Mutating a minibinder against ribosome-binding factor A

The binder covered a surface of bacterial ribosome-binding factor A made up of the N-terminal segment, the exposed side of a β-sheet and a helix near the C-terminus. All structures and binding outcomes here were predictions, with no laboratory measurement behind them.

Target sequence: MPSRRLFRVSESIRSVLARLVTRERTLEGKLITITGVEVSPDLRHAQVYVTHLDGSSPDADIIHTLNMLKEEWQGELNKTLHIKYTPRLHFHVDEAQRRGDRILQIMTEIEPPPSP

The starting binder, with three helices and 67 residues: SRAIEALRARIRYDRDNEMYGARIHFEVLETVLELYQQGTPEERREVMELFRQAKPMWEEALRRAAQ

The predicted pose of the binder on its target:
Amino acid sequence: MPSRRLFRVSESIRSVLARLVTRERTLEGKLITITGVEVSPDLRHAQVYVTHLDGSSPDADIIHTLNMLKEEWQGELNKTLHIKYTPRLHFHVDEAQRRGDRILQIMTEIEPPPSP
Amino acid sequence: SRAIEALRARIRYDRDNEMYGARIHFEVLETVLELYQQGTPEERREVMELFRQAKPMWEEALRRAAQ
Repeated sequence: MPSRRLFRVSESIRSVLARLVTRERTLEGKLITITGVEVSPDLRHAQVYVTHLDGSSPDADIIHTLNMLKEEWQGELNKTLHIKYTPRLHFHVDEAQRRGDRILQIMTEIEPPPSP
Repeated sequence: SRAIEALRARIRYDRDNEMYGARIHFEVLETVLELYQQGTPEERREVMELFRQAKPMWEEALRRAAQ
């Protein structure tokens, strides 16, 4: 069972990062979304999952740009959140969002109609 | 049957604790699909009933992730 505490911390981090993405000029036009954050039990690390809809940018370029912003964003988290440690951010392109959406679609299509 | 009861318990836990995070539900969705594909006809019916019950929660989590 997932931890309620870790989930709520993760959602607080996701919300702050989502606002930072909106303000960031180097990400303008990339259509970046923070789809989820997974915080380690010791609160020292956060795995940050993103999607992007810009077909012209390779995943590696997006991750590189995010890595250049990492220390600034960790500072903003520290200022905004009242947690014991500012977690170190690790950025990943989120493949799981598409897979989860696909499974939801598959199961919905399998669902039988009402009896004829 | 133990796997279906574990799935039922996880769905109830996520609902009772308002765990509306898209990524939290992806592992549950993978389990749902796996149990459906490998299940007997009765197990498939049970899995589909759980899916139907949980679907609004998963759709809400996806809406929140898109905001």

The binder's first helix and the following loop lay against target M1 to F7. Its R23 reached the sheet, and its second and third helices ran along target A96 to E111. A script chose the mutations, and each candidate was compared with the parent sequence, meaning the best design up to that point. Below, residues belong to the binder unless marked as the target's.

The first candidate was G21Y+L33F+M48Y+F51M. G21 had grazed target F7, L33 had rested on target I103, and M48 and F51 had covered target M107 and its neighbors. The modelled interface deteriorated sharply, and the binder could not be placed reliably. Reshaping several hydrophobic contacts at once may have spoiled the fit, but no single mutation could be blamed.

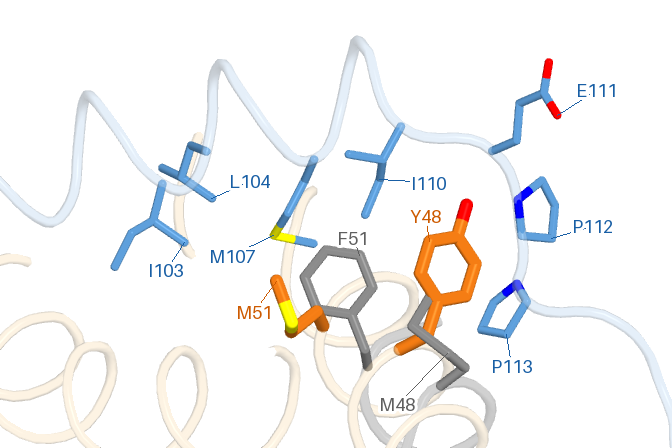
M48Y and F51M near target I103, L104, M107, I110 and E111, with old side chains gray, new ones orange and target residues blue. Only one of the repeated predictions is pictured each time, with dashes for its possible hydrogen bonds; some don't hold up in repeat predictions, and the text doesn't count them.

K55S shortened a lysine that lay against target T108 and hydrogen-bonded to it. This was computed to be highly unfavorable. No dependable pose emerged, so any reason was tentative, but serine lacked both the reach and the charge of lysine.

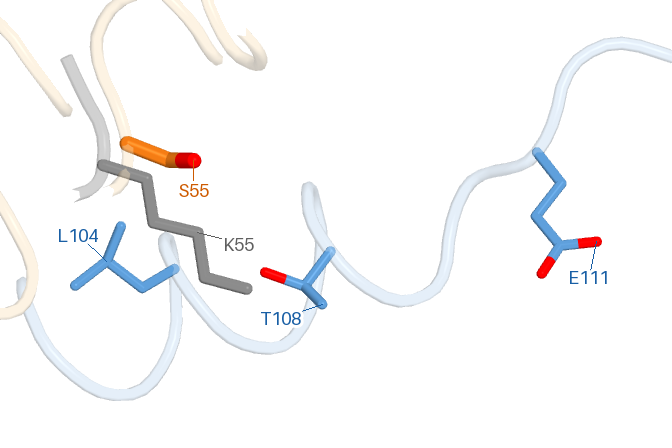
K55S with target L104, T108 and E111.

Next came A22S+F26W+L33A+E59M. F26 had covered target A96, Q97 and G100, and L33 target I103, while A22 and E59 had only brushed the same helix. By the model, this candidate was far less likely to bind, and its placement was uncertain. Crowding by tryptophan or a gap left by alanine were possible causes.

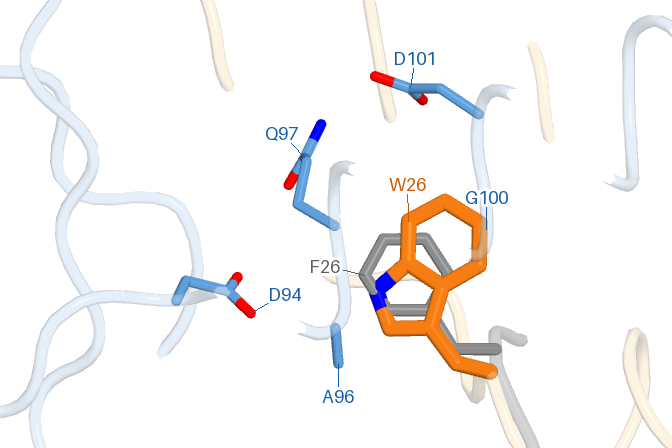
F26W with target D94, A96, Q97, G100 and D101.

I24N put a polar amide in place of an isoleucine resting on target F7. The score was about level with that of the parent sequence, which was retained. Asparagine only skimmed target P2 and F7, suggesting that close hydrophobic contact here contributed little.

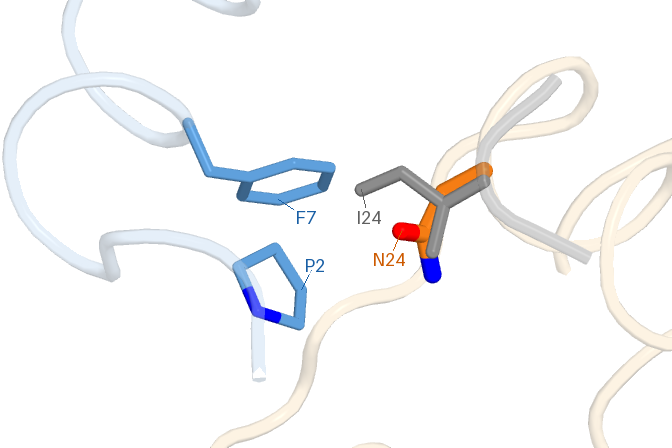
I24N with target P2 and F7.

In A9V+Y13S+R23F+L29V, A9 had been near target M1, Y13 had contacted target M1 and P2, and L29 target G100 and I103. R23 had lain on the sheet and formed salt bridges with target E38 and D94. The candidate was far inferior by the score and had no trustworthy pose. Phenylalanine could not pair with acidic residues, a plausible cost, though the other mutations may also have mattered.

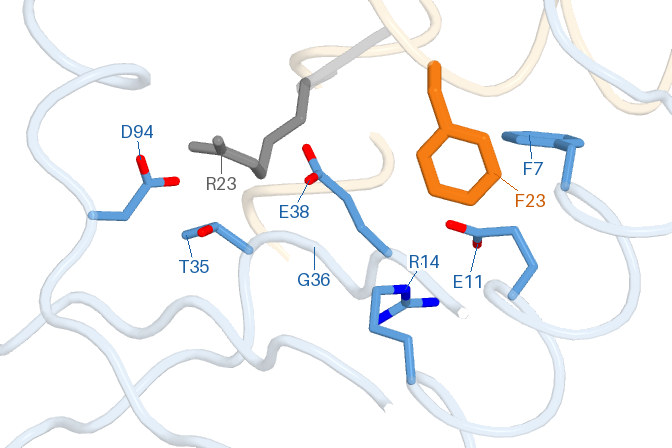
R23F, with the variant laid onto the earlier design's pose, near target T35, G36, E38 and D94.

F26K exchanged the ring over target A96, Q97 and G100 for a flexible, charged chain. The modelled interface improved, and this became the parent sequence. Lysine lay along target A96 and R99, while L33 gained target I106 and W58 gained target Q97. K55 traded its hydrogen bond to target T108 for contact with target L104, so that bond appeared dispensable. Removing the ring perhaps let the helices settle closer, despite placing a positive charge near an arginine.

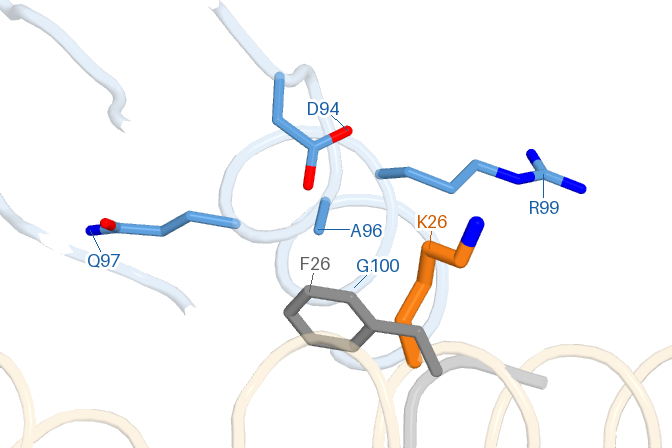
F26K with target D94, A96, Q97, R99 and G100.

V32L enlarged a side chain touching target M107. The mutation was computed to be unfavorable. Leucine kept that contact and L33 gained it, but Y36 lost it, hinting that the extra bulk disturbed a snug cluster.

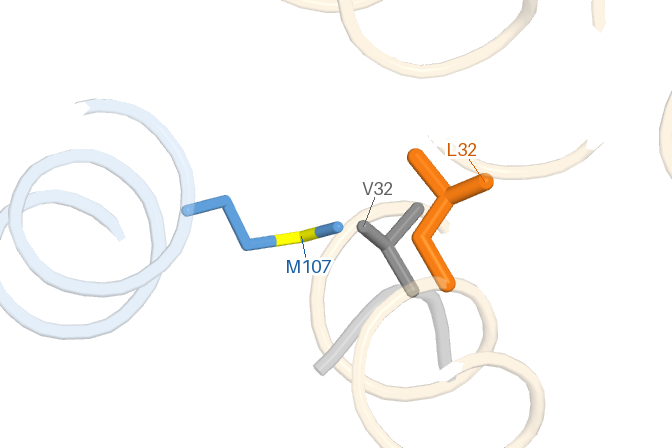
V32L with target M107.

A22L extended an alanine that had scarcely reached target T35 and A96. The model made this candidate much more likely to bind, and it took over as the parent sequence. Leucine settled against target T35, and neighboring R23 gained contact with target T35 and G36, including a backbone-to-backbone hydrogen bond to the threonine. Leucine probably filled a gap and held the binder's main chain against the strand.

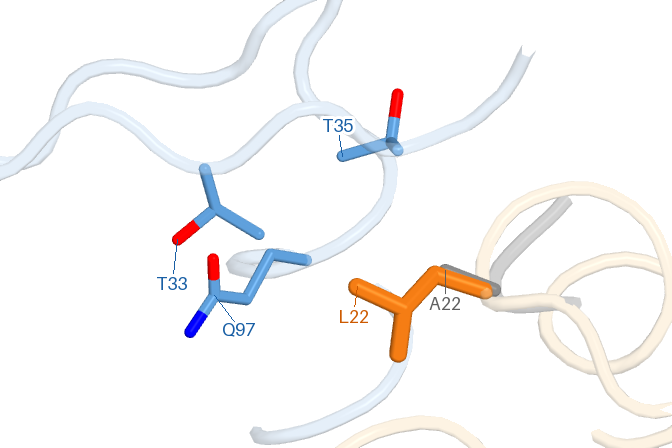
A22L with target T33, T35 and Q97.

M19I+L22H+K26L+W58Y followed. M19 had touched target P2 and F7, L22 target T35, and K26 target A96 and R99. W58 had spanned target Q97, G100, D101 and L104, hydrogen-bonding to the aspartate. The modelled interface deteriorated badly. H22 found a hydrogen bond to target D94, but R23 lost its backbone bond and the tyrosine no longer engaged target D101. The new polar contacts apparently did not repay these losses.

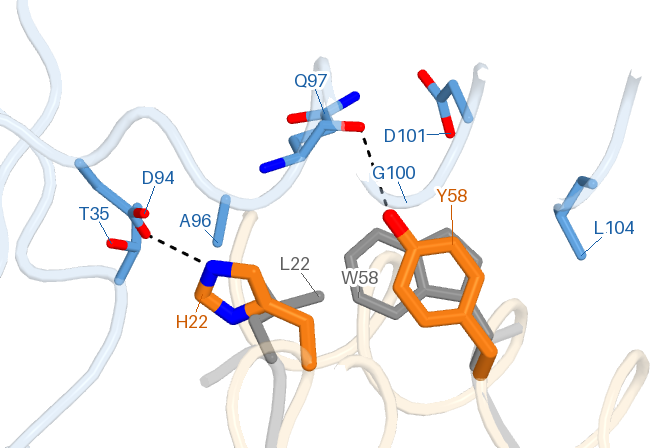
W58Y and L22H with target T35, D94, A96, Q97, G100, D101 and L104.

A65M lengthened a residue loosely bordering target R14, A18, T33 and I34. By the score, the result was markedly inferior. Methionine reached target T33 and T35, but R23 lost its contact and backbone bond with that same T35. The larger side chain may have wedged the binder away from the strand.

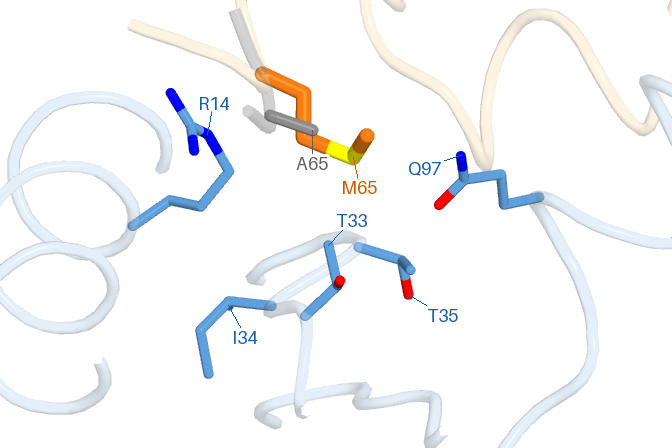
A65M with target R14, T33, I34, T35 and Q97.

K26M+E30Q+W58V+Q67M altered K26 and W58 on the target helix, E30 with its salt bridge to target R99, and Q67, which lightly touched target A18 and its neighbors. The combination was computed to be strongly unfavorable. Valine hardly reached target L104, and both the salt bridge and the R23 backbone bond disappeared. Losing the broad tryptophan surface was a likely contributor, though it was not isolated here.

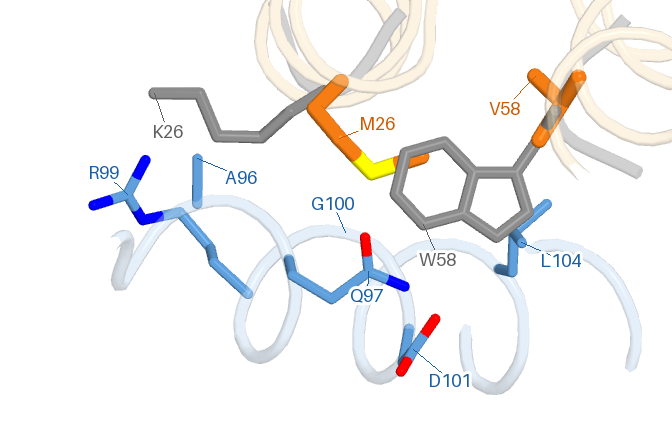
W58V and K26M with target A96, Q97, R99, G100, D101 and L104.

L62M swapped a leucine lying against target Q97. Predicted binding was essentially unchanged, and the parent sequence stayed. Methionine made the same contact, consistent with a position that accepted either similarly sized nonpolar chain.

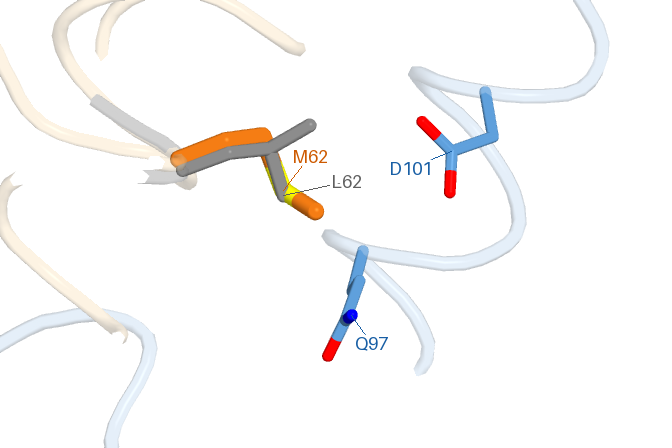
L62M with target Q97 and D101.

In L22M+I24D+R64K+A65M, L22 had touched target T35 and I24 target F7, R64 had made a hydrogen bond involving backbone with target R14, and A65 had sat loosely by the sheet. This candidate was much less likely to bind, by the model. M22 shifted to target Q97 and G100, while D24 and K64 made no lasting contact. M65 again occupied target T35 as R23 lost its backbone bond, echoing A65M alone.

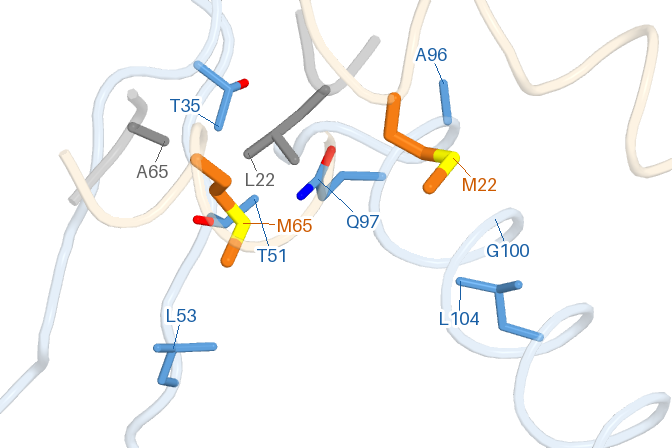
A65M and L22M with target T35, A96, Q97, G100 and L104.

R10Y+D14L+G21N+E49Q changed R10, which touched target M1, and D14, which grazed it, along with G21 and E49, which had no persistent partner. The candidate was superior by the score, and all its mutations entered the parent sequence. Y10 covered target M1 and P2, N21 met target F7, L14 brushed target P2, and Q49 remained free. Y13 regained a hydrogen bond to the backbone of target P2, and L22 added a backbone bond to target T35. A less charged surface may have suited the target's nonpolar N-terminus, but the credit could not be divided.

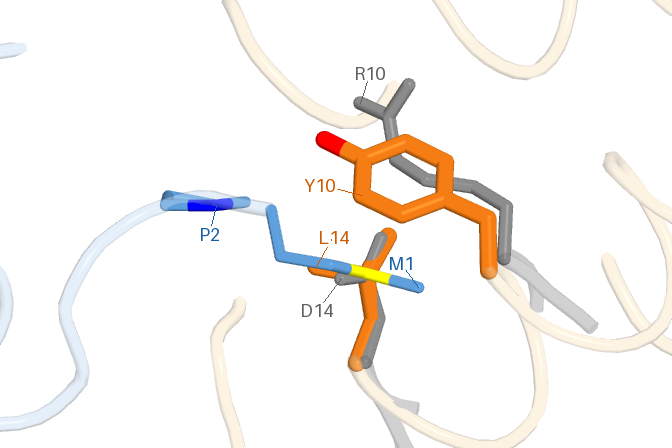
R10Y and D14L with target M1 and P2.

K55Y placed a ring where lysine now lay against target L104. The modelled interface deteriorated greatly. Tyrosine kept that contact, yet Y13, L22 and R23 each lost contact elsewhere. The local contacts did not explain this, although the results with serine and tyrosine together suggested a need for a long, flexible, positive side chain.

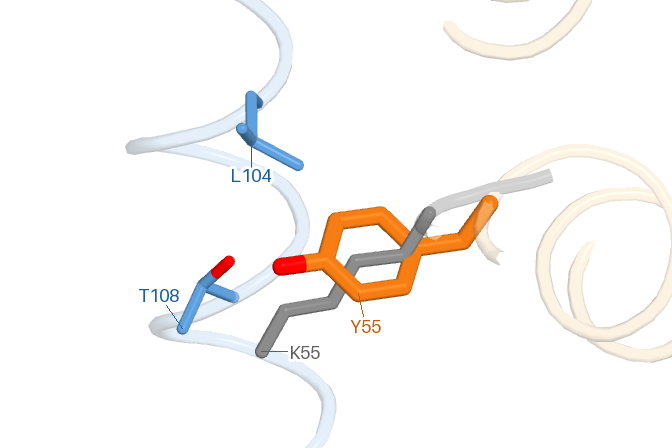
K55Y with target L104 and T108.

W58E replaced the tryptophan stretching from target Q97 to L104. The model judged binding far less likely. Glutamate made only glancing contact with target L104, and L22, K26 and L29 each lost a partner on that helix. The indole had probably covered the space over target G100 while donating a hydrogen bond to target D101, which an acid would instead repel.

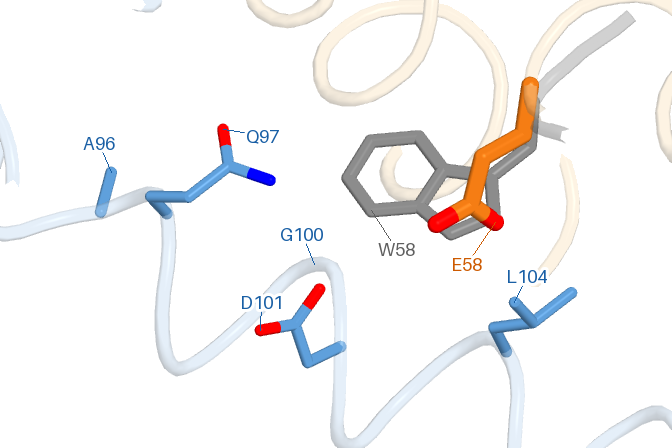
W58E with target A96, Q97, G100, D101 and L104.

N17W+L22F+W58Y+Q67L changed light contacts with target R4 and A18, made by N17 and Q67, as well as L22 at target T35 and Q97 and the helix-spanning W58. It was computed to be very unfavorable. W17 leaned on target R4 and Y58 bonded to target D101, but L22's backbone bond was not kept by phenylalanine, and E27 approached the like-charged target E38. The new rings may have shifted the binder out of register.

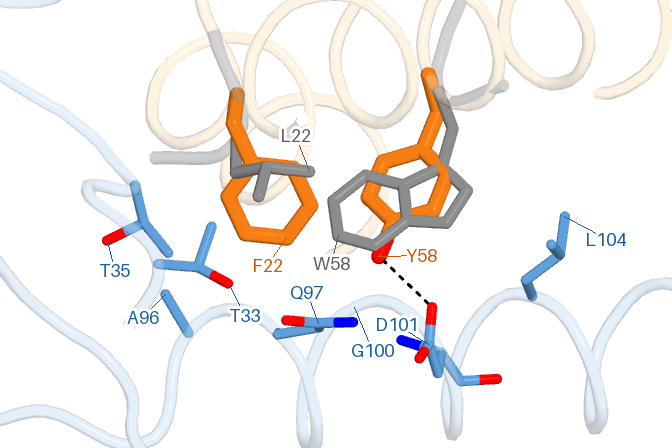
W58Y and L22F with target T33, T35, A96, Q97, G100, D101 and L104.

A9R added a long, charged chain at a position just within reach of target M1. The modelled interface held about steady, so the parent sequence stood. Arginine touched that residue no more closely, as expected for a peripheral site.

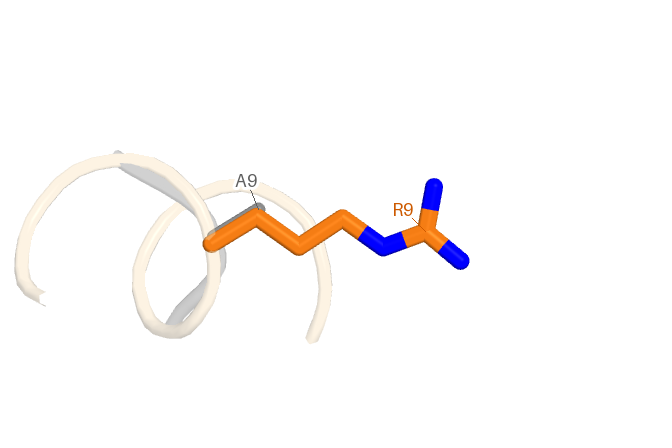
A9R, with no target residue close enough to be drawn.

Y10R+M19V+K26L+W58Y altered Y10 and M19, both touching target P2, along with K26 beside target R99 and W58 over target G100. The score placed it far below the parent sequence. R10 and V19 both lost target P2, L26 lost target R99, and Y58 lost target Q97 while still bonding to target D101. Thinner coverage at both ends of the interface probably outweighed any relief of charge repulsion at position 26.

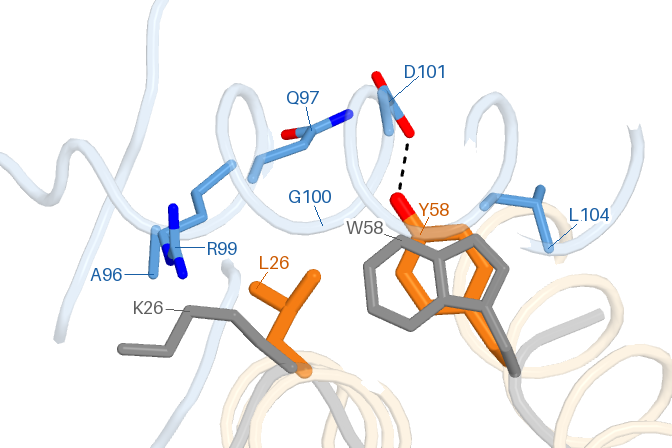
W58Y and K26L with target A96, Q97, R99, G100, D101 and L104.

The best design overall carried R10Y+D14L+G21N+A22L+K26F's reverse, F26K, and E49Q. It was far superior to the start by the score, and its interface was predicted with confidence.

Final sequence: SRAIEALRAYIRYLRDNEMYNLRIHKEVLETVLELYQQGTPEERREVMQLFRQAKPMWEEALRRAAQ

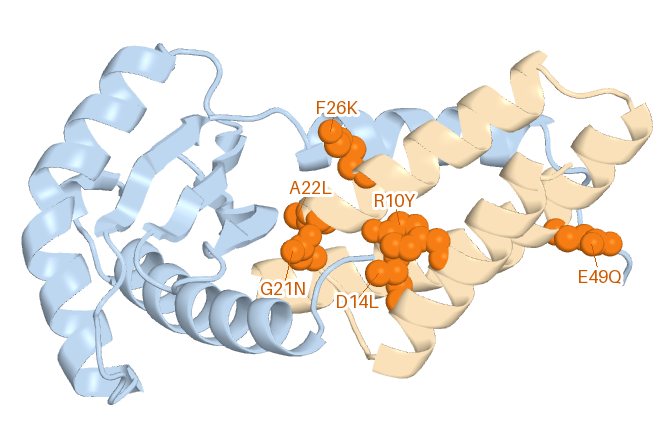
The final complex, with the target pale blue, the binder pale orange and the side chains that differ from the start as orange spheres.

The predictions favored a binder that held the target's strand, helix and N-terminus together. At the strand, they favored leucine at 22, backbone bonds to target T35, and a small residue at 65. R23 paired with target E38 and D94, though it was never mutated alone. On the helix, they favored tryptophan at 58, lysine at 55, lysine over phenylalanine at 26, and valine over leucine at 32. L29, L33, Y36, M48 and F51 supplied hydrophobic cover from target G100 to I110. Y10, Y13, M19 and N21 covered the N-terminus, with support only as a group. Positions 9, 24 and 62 tolerated the single mutations tried. The changes to avoid, by the model, were added bulk at 32 or 65, serine or tyrosine at 55, an acid at 58, and new side-chain contacts gained at the expense of the backbone pairing with target T35.